Nanobody swaps against the toxin YafO

The starting design was a nanobody of 118 residues, and the prediction gave it no settled position on its target, YafO, the toxin of a type II toxin-antitoxin system from Pseudomonadaceae. All structures and outcomes here were computed rather than measured, with each swap judged by how a model rated the predicted interface.

Target sequence: MPSVKVSDLFKEVSDWYAFYTVFHDYKLFGDLPDFFGRDEPLDLADMRHIHLARTAKIQARWSREKRQFNRTTPIGEPENDYWLIYAYDDVAEEYLLLTITGPDAHNRKEWGSYLRTILAEIVEPWILGRWTYPDID

Starting nanobody: QVQLQESGGGLVQAGGSLRLSCAASAADSLILSMGWYRQAPGKERAAAAAAYIGGRTWAADSVKGRFTISRDNAKNTVYLQMNSLKPEDTAVYYCAAITLADFDNKYWGQGTQVTVSS

The predicted pose of the binder on its target:
Amino acid sequence: MPSVKVSDLFKEVSDWYAFYTVFHDYKLFGDLPDFFGRDEPLDLADMRHIHLARTAKIQARWSREKRQFNRTTPIGEPENDYWLIYAYDDVAEEYLLLTITGPDAHNRKEWGSYLRTILAEIVEPWILGRWTYPDID
Amino acid sequence: QVQLQESGGGLVQAGGSLRLSCAASAADSLILSMGWYRQAPGKERAAAAAAYIGGRTWAADSVKGRFTISRDNAKNTVYLQMNSLKPEDTAVYYCAAITLADFDNKYWGQGTQVTVSS
């Protein structure tokens, strides 16, 4: 069974434990919350992202979406465009929570340098086994 | 735009019980977590208990086994059942909430006084 770890960076996210509990149950038990949307690779090695439904209106619309892939932030609402960022090591079967990006998470000019830094300084060393993270639960 | 309304504080003798309530108006947002903080005279505000979305709860070691947090999702209300109260539990108890719509910010109630006499 895969494990879910939390990076030191993710512990800087306000209420990170709430996001951890929901992510853990989603990945390990398939409990998809209404505020988790499209879950896809980033174009950054082992990094992935989940769209977040920032408002109750968006969450209500997503609860009626048959396919998780269609759960995206409305076009023209960058203030509601937030992503949960994580990585997955398929050899170790281990998830690592990294950060939340937003607003305007799709904006590569604003967020791209930040995500490339996370890849180089956190994800790559972790994949190579240079450090590990303790179990949360 | 979340408003929190606490109730249930008061004066009680040591060994007694109180139940605090906090109702949240969250018309536009899912409440990610709700909890109780307390601030004793001359001390910093400290977390006492929390209830997270999905049903998980947490309580500080100082109150574990005596305080129980629960949540009524239909009413957006969190409760703190405080049993076996001690004079050191005397504090202003603040309700706090974090919403998904504004997860970078914590919303606070105005606080309710709990006084435990020996």

Residues are numbered sequentially along each chain, without an antibody numbering scheme. Each candidate carried one swap in the nanobody and was compared with the parent, the best design up to that point.

S33R, in CDR1, came out behind the starting design in the prediction. It replaced a small hydroxyl side chain with a long, positively charged one. Neither version had a dependable placement on YafO, so no contact could account for the difference.

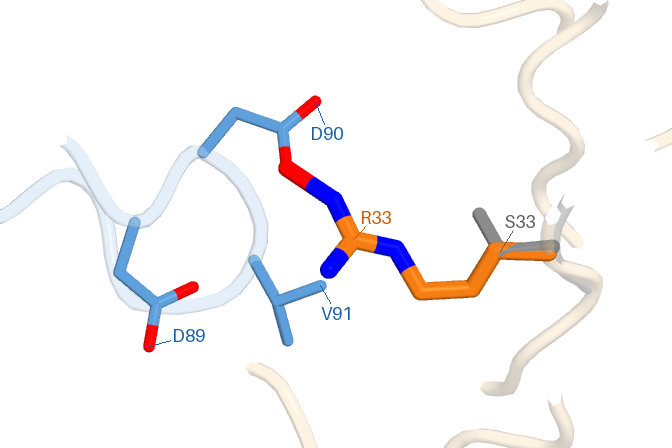
S33R near the target's Asp89, Asp90 and Val91, with the old binder laid onto the new pose; close-ups show the old side chain in gray, the new one in orange and target residues in blue. Each close-up shows one of several predicted models, with close polar atoms joined by dashes; the text follows the consensus of the predictions, so the two can differ.

L100Q, in CDR3, also fell behind. Glutamine put a polar amide where leucine had offered only hydrocarbon, and the binding mode remained unresolved.

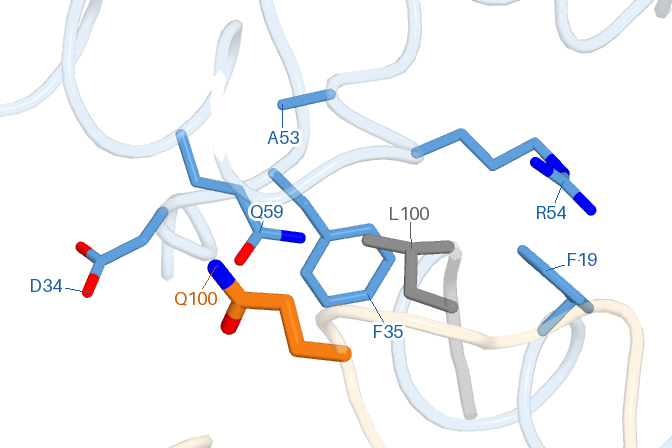
L100Q with the target's Phe19, Phe35 and Arg54.

L100Y finished behind the parent too. A large aromatic ring with a hydroxyl did not settle the complex, and there were no reliable contacts to compare.

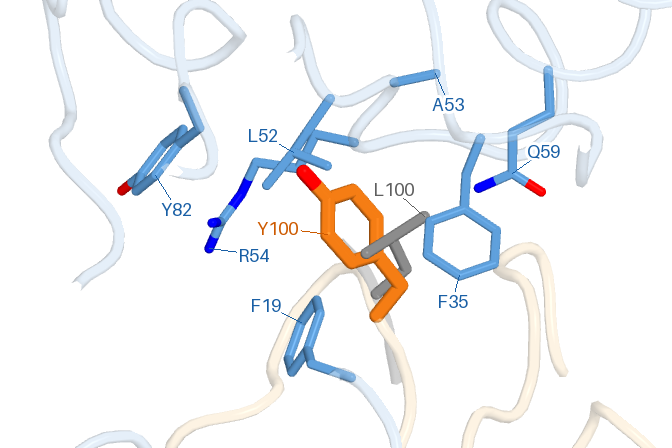
L100Y with the target's Phe19, Phe35, Arg54 and Tyr82.

With Y52G, in CDR2, the prediction put the candidate behind. Glycine removed the whole side chain and allowed the backbone more freedom, but with the placement still uncertain, the cost could not be traced to either effect.

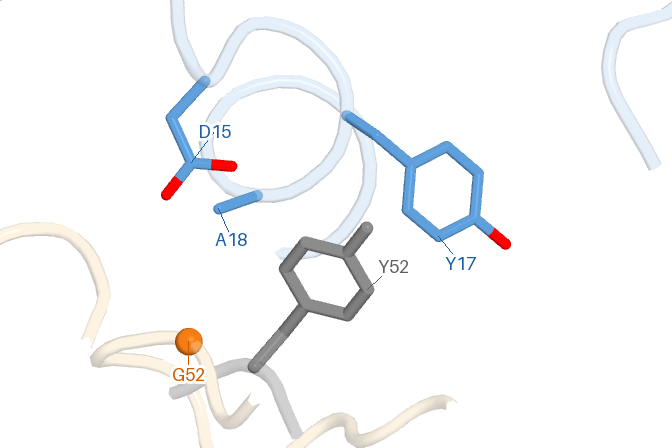
Y52G with the target's Asp15, Tyr17 and Ala18.

L32A, in CDR1, came out behind. Trimming leucine to a methyl group reduced the nonpolar surface the loop could offer, and the nanobody still had no clear site.

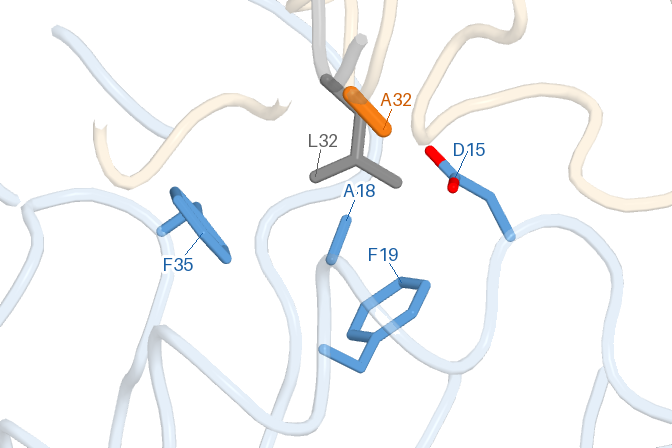
L32A with the target's Asp15, Ala18, Phe19 and Phe35.

S33A likewise trailed the parent. Alanine was close to serine in size but lacked its hydrogen-bonding hydroxyl. Whether that mattered could not be read from such uncertain structures.

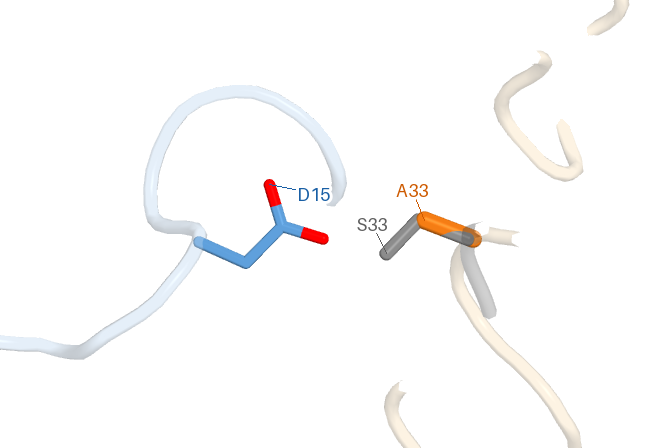
S33A with the target's Asp15.

Y52N ended up behind as well. Asparagine kept some polarity while giving up the aromatic ring, and again no trustworthy complex emerged. The starting design remained the parent.

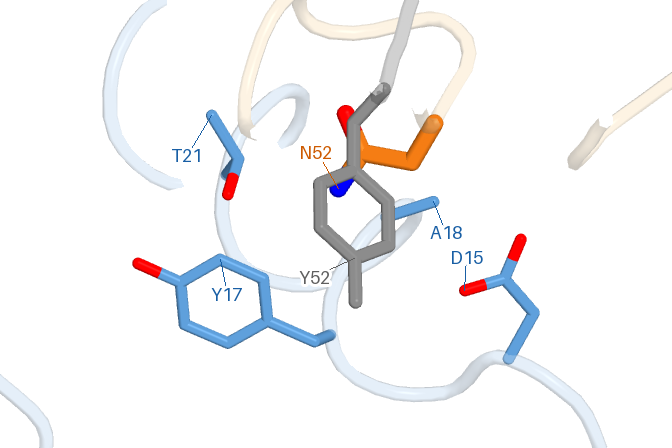
Y52N with the target's Asp15, Tyr17, Ala18 and Thr21.

L30G, in CDR1, came out far ahead in the prediction and became the parent. The nanobody now took up a defined position, yet Gly30 itself made no consistent contact with YafO, so its contacts did not explain the gain. A more flexible CDR1 may have helped the other residues find their places in this sequence.

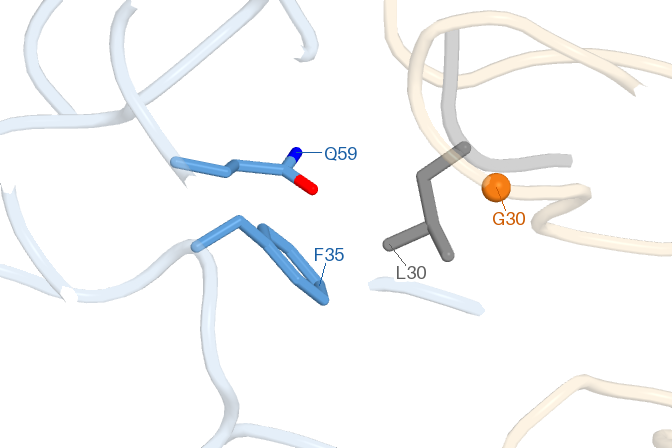
L30G with the target's Phe35 and Gln59.

F103L, in CDR3, moved ahead of that parent and was carried forward. Phe103 had rested against the target's Phe19, Tyr82 and Ile100, with a backbone hydrogen bond to the target's Ser14. Leucine kept that bond and the Phe19 contact but exchanged the other partners for the target's Arg54. Elsewhere, the nanobody's Asp28 lost a backbone-to-backbone hydrogen bond with the target's Ala56. The smaller, branched side chain may have fitted well enough between Phe19 and Arg54 to outweigh these losses.

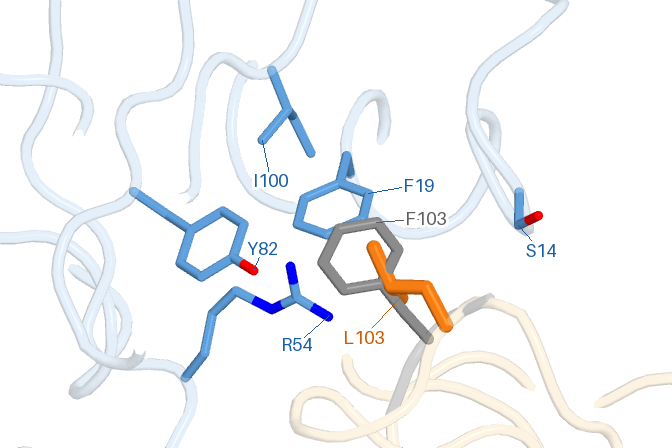
F103L with the target's Ser14, Phe19, Arg54, Tyr82 and Ile100.

G54S, in CDR2, also came out ahead, giving a new parent that carried L30G, F103L and G54S. Gly54 had only grazed Thr21, Val22 and Asp25 on a helix of the target. Serine sat against Thr21 and formed a hydrogen bond with it. A short polar side chain plausibly suited this spot because it could reach a partner across a narrow gap without crowding the helix.

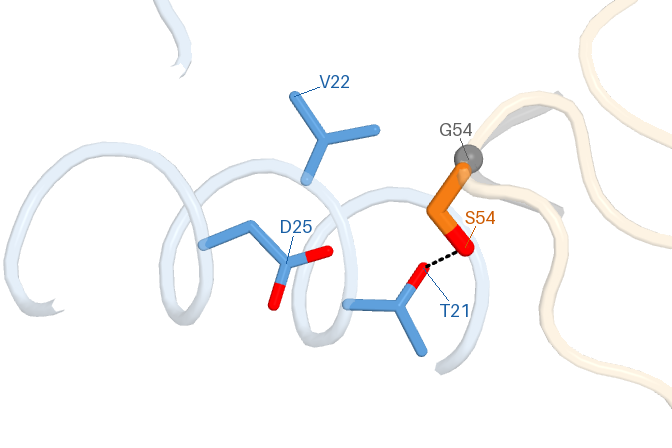
G54S with the target's Thr21, Val22 and Asp25.

L32V dropped far behind in the prediction. The parent's Leu32 had nestled against the target's Asp15, Ala18 and Phe19, whereas the valine candidate lost its defined placement altogether. Valine is also hydrophobic, but it is shorter and branches next to the backbone. Together with the earlier alanine result, this suggested that the position needed the reach of leucine.

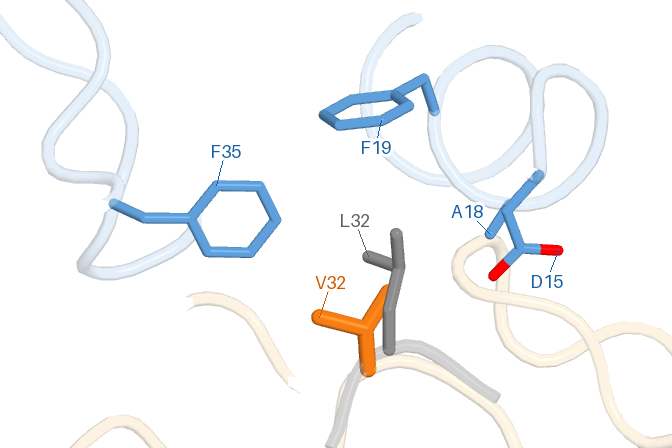
L32V, laid onto the parent's pose, with the target's Asp15, Ala18, Phe19 and Phe35.

L100P left the candidate far behind. The nanobody's Leu100 had lain against the target's Phe19, Phe35 and Arg54, and its backbone had formed a hydrogen bond with Arg54. With proline, the model could no longer place the nanobody reliably. Proline has less reach, restricts the backbone and lacks an amide hydrogen, so it could have disturbed both the packing and the shape of CDR3.

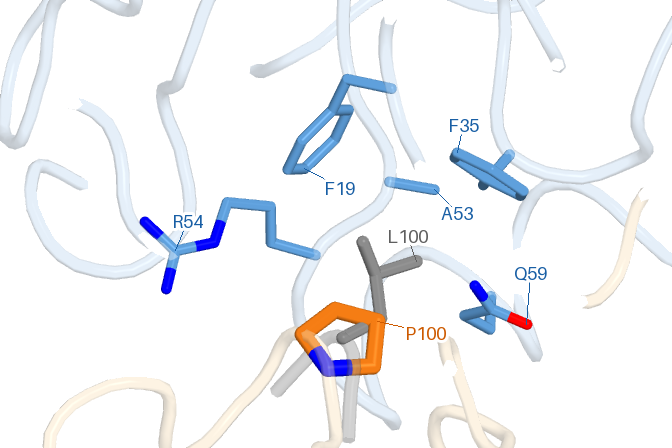
L100P, laid onto the parent's pose, with the target's Phe19, Phe35 and Arg54.

L103F, which restored the original residue, came out behind. In the current parent, Leu103 touched the target's Phe19 and Arg54, and its bond to Ser14 was no longer evident. Phenylalanine recovered that backbone hydrogen bond and leaned on the target's Phe19, Tyr82 and Ile100, while the nanobody's Ala101 gained a backbone hydrogen bond to Arg54. These added contacts did not translate into a better result. Leucine had now been preferred in both directions, perhaps because its side chain lay against Arg54 and the ring did not.

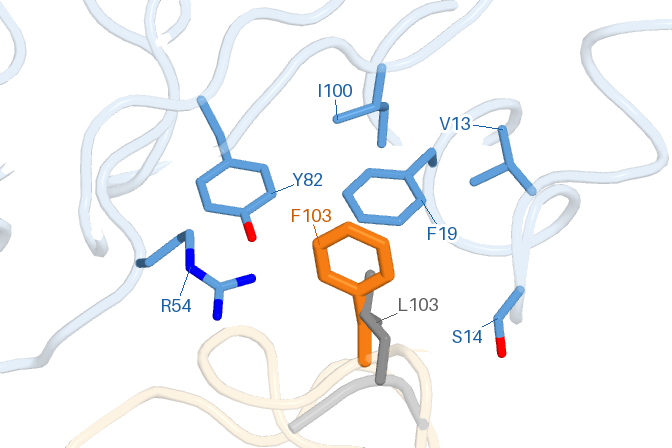
L103F with the target's Ser14, Phe19, Arg54, Tyr82 and Ile100.

L100F fell far behind the parent. Leucine's contacts with the target's Phe19, Phe35 and Arg54 gave way to an uncertain placement. An aromatic ring might seem a natural partner for the target's phenylalanines, but glutamine, tyrosine, proline and phenylalanine had all trailed leucine here. The likely reading was that the site needed a particular shape as well as nonpolar character.

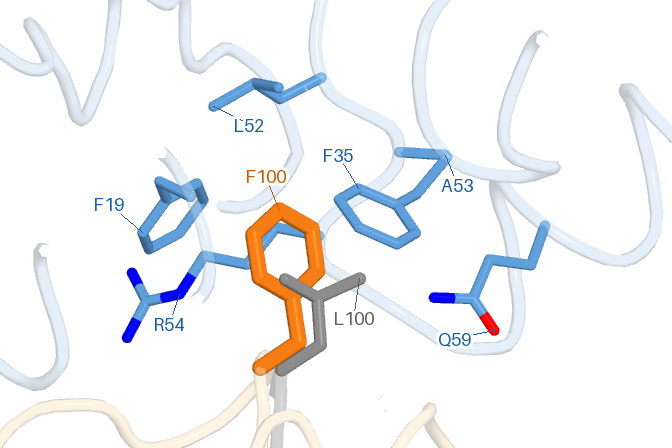
L100F with the target's Phe19, Phe35 and Arg54.

For S33F, the prediction placed the candidate far behind. The parent's Ser33 had formed a hydrogen bond with the target's Asp15, and with phenylalanine the complex was no longer well defined. The ring could not make that bond and would have put hydrophobic bulk beside a carboxylate. Since arginine and alanine had also trailed in the starting design, both small size and a hydroxyl seemed to matter.

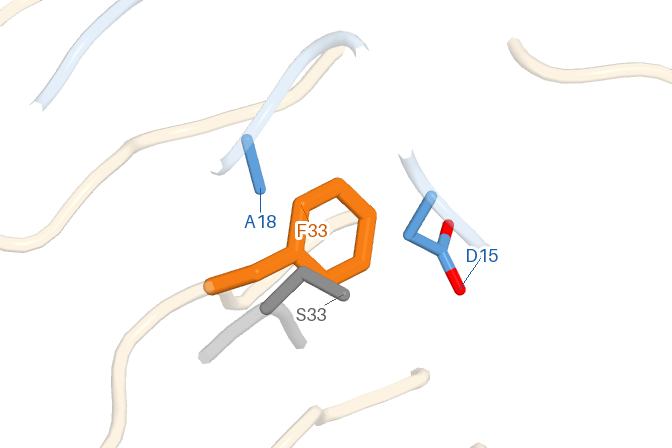
S33F with the target's Asp15 and Ala18.

G30L, a return to the starting residue, came out ahead and was kept. Where glycine had made no lasting contact, leucine settled against the target's Phe35 and Gln59, and its backbone formed a hydrogen bond with Gln59. In the same loop, Ser29 gained a hydrogen bond to Gln59 and Leu32 gained contact with Phe35. Removing this leucine had helped greatly before, but the parent had since acquired F103L and G54S. Those swaps may have steadied the complex enough for Leu30 to contribute, although neither was tested alone alongside it.

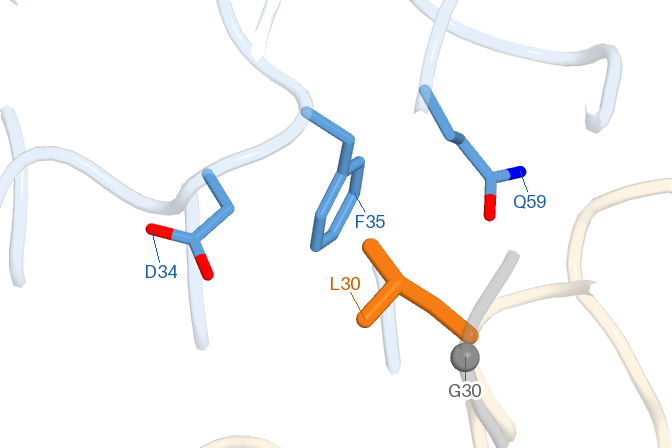
G30L with the target's Asp34, Phe35 and Gln59.

That candidate was the best overall. It differed from the starting design only by G54S and F103L, yet it came out far ahead of it in the prediction, with a confidently modelled interface.

Final nanobody: QVQLQESGGGLVQAGGSLRLSCAASAADSLILSMGWYRQAPGKERAAAAAAYISGRTWAADSVKGRFTISRDNAKNTVYLQMNSLKPEDTAVYYCAAITLADLDNKYWGQGTQVTVSS

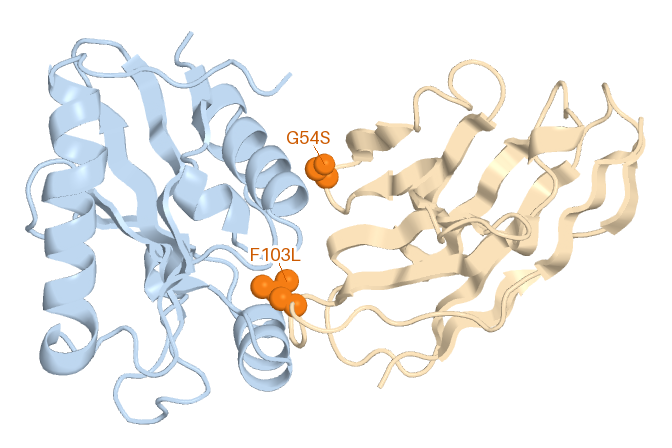
The whole final complex, with YafO in pale blue, the nanobody in pale orange and the side chains that differ from the start as orange spheres.

The predictions favored a binder that covered YafO's Phe19 and Phe35 with aliphatic side chains of leucine's size. The nanobody's Leu32 and Leu100 each touched both rings, Leu103 lay against Phe19 and Arg54, and Leu30 lay against Phe35 and Gln59. The benefit of Leu30 depended on the rest of the sequence, so it would be worth retesting after other changes.

Around that nonpolar center, the predictions favored small hydroxyl side chains, with the nanobody's Ser33 bonding to the target's Asp15 and Ser54 to its Thr21. Backbone hydrogen bonds from Leu100 and Ala101 to the target's Arg54 helped seat CDR3. The nanobody's Tyr52 rested on the target's Tyr17 and Ala18, and the smaller replacements, tried only before the complex had settled, both trailed it.

Other modelled contacts were never tested by a swap. The nanobody's Arg56 touched the target's Thr21, hydrogen-bonded to His24 and formed a salt bridge with Asp25. Its Ser29 bonded to the target's Gln59, its Asp104 bonded to Ser14, and its Ile98 sat against Asp15.

In the nanobody, the predictions argued against shortening Leu32, enlarging Ser33 or removing its hydroxyl, putting an aromatic residue, glutamine or proline at position 100, and using phenylalanine at position 103.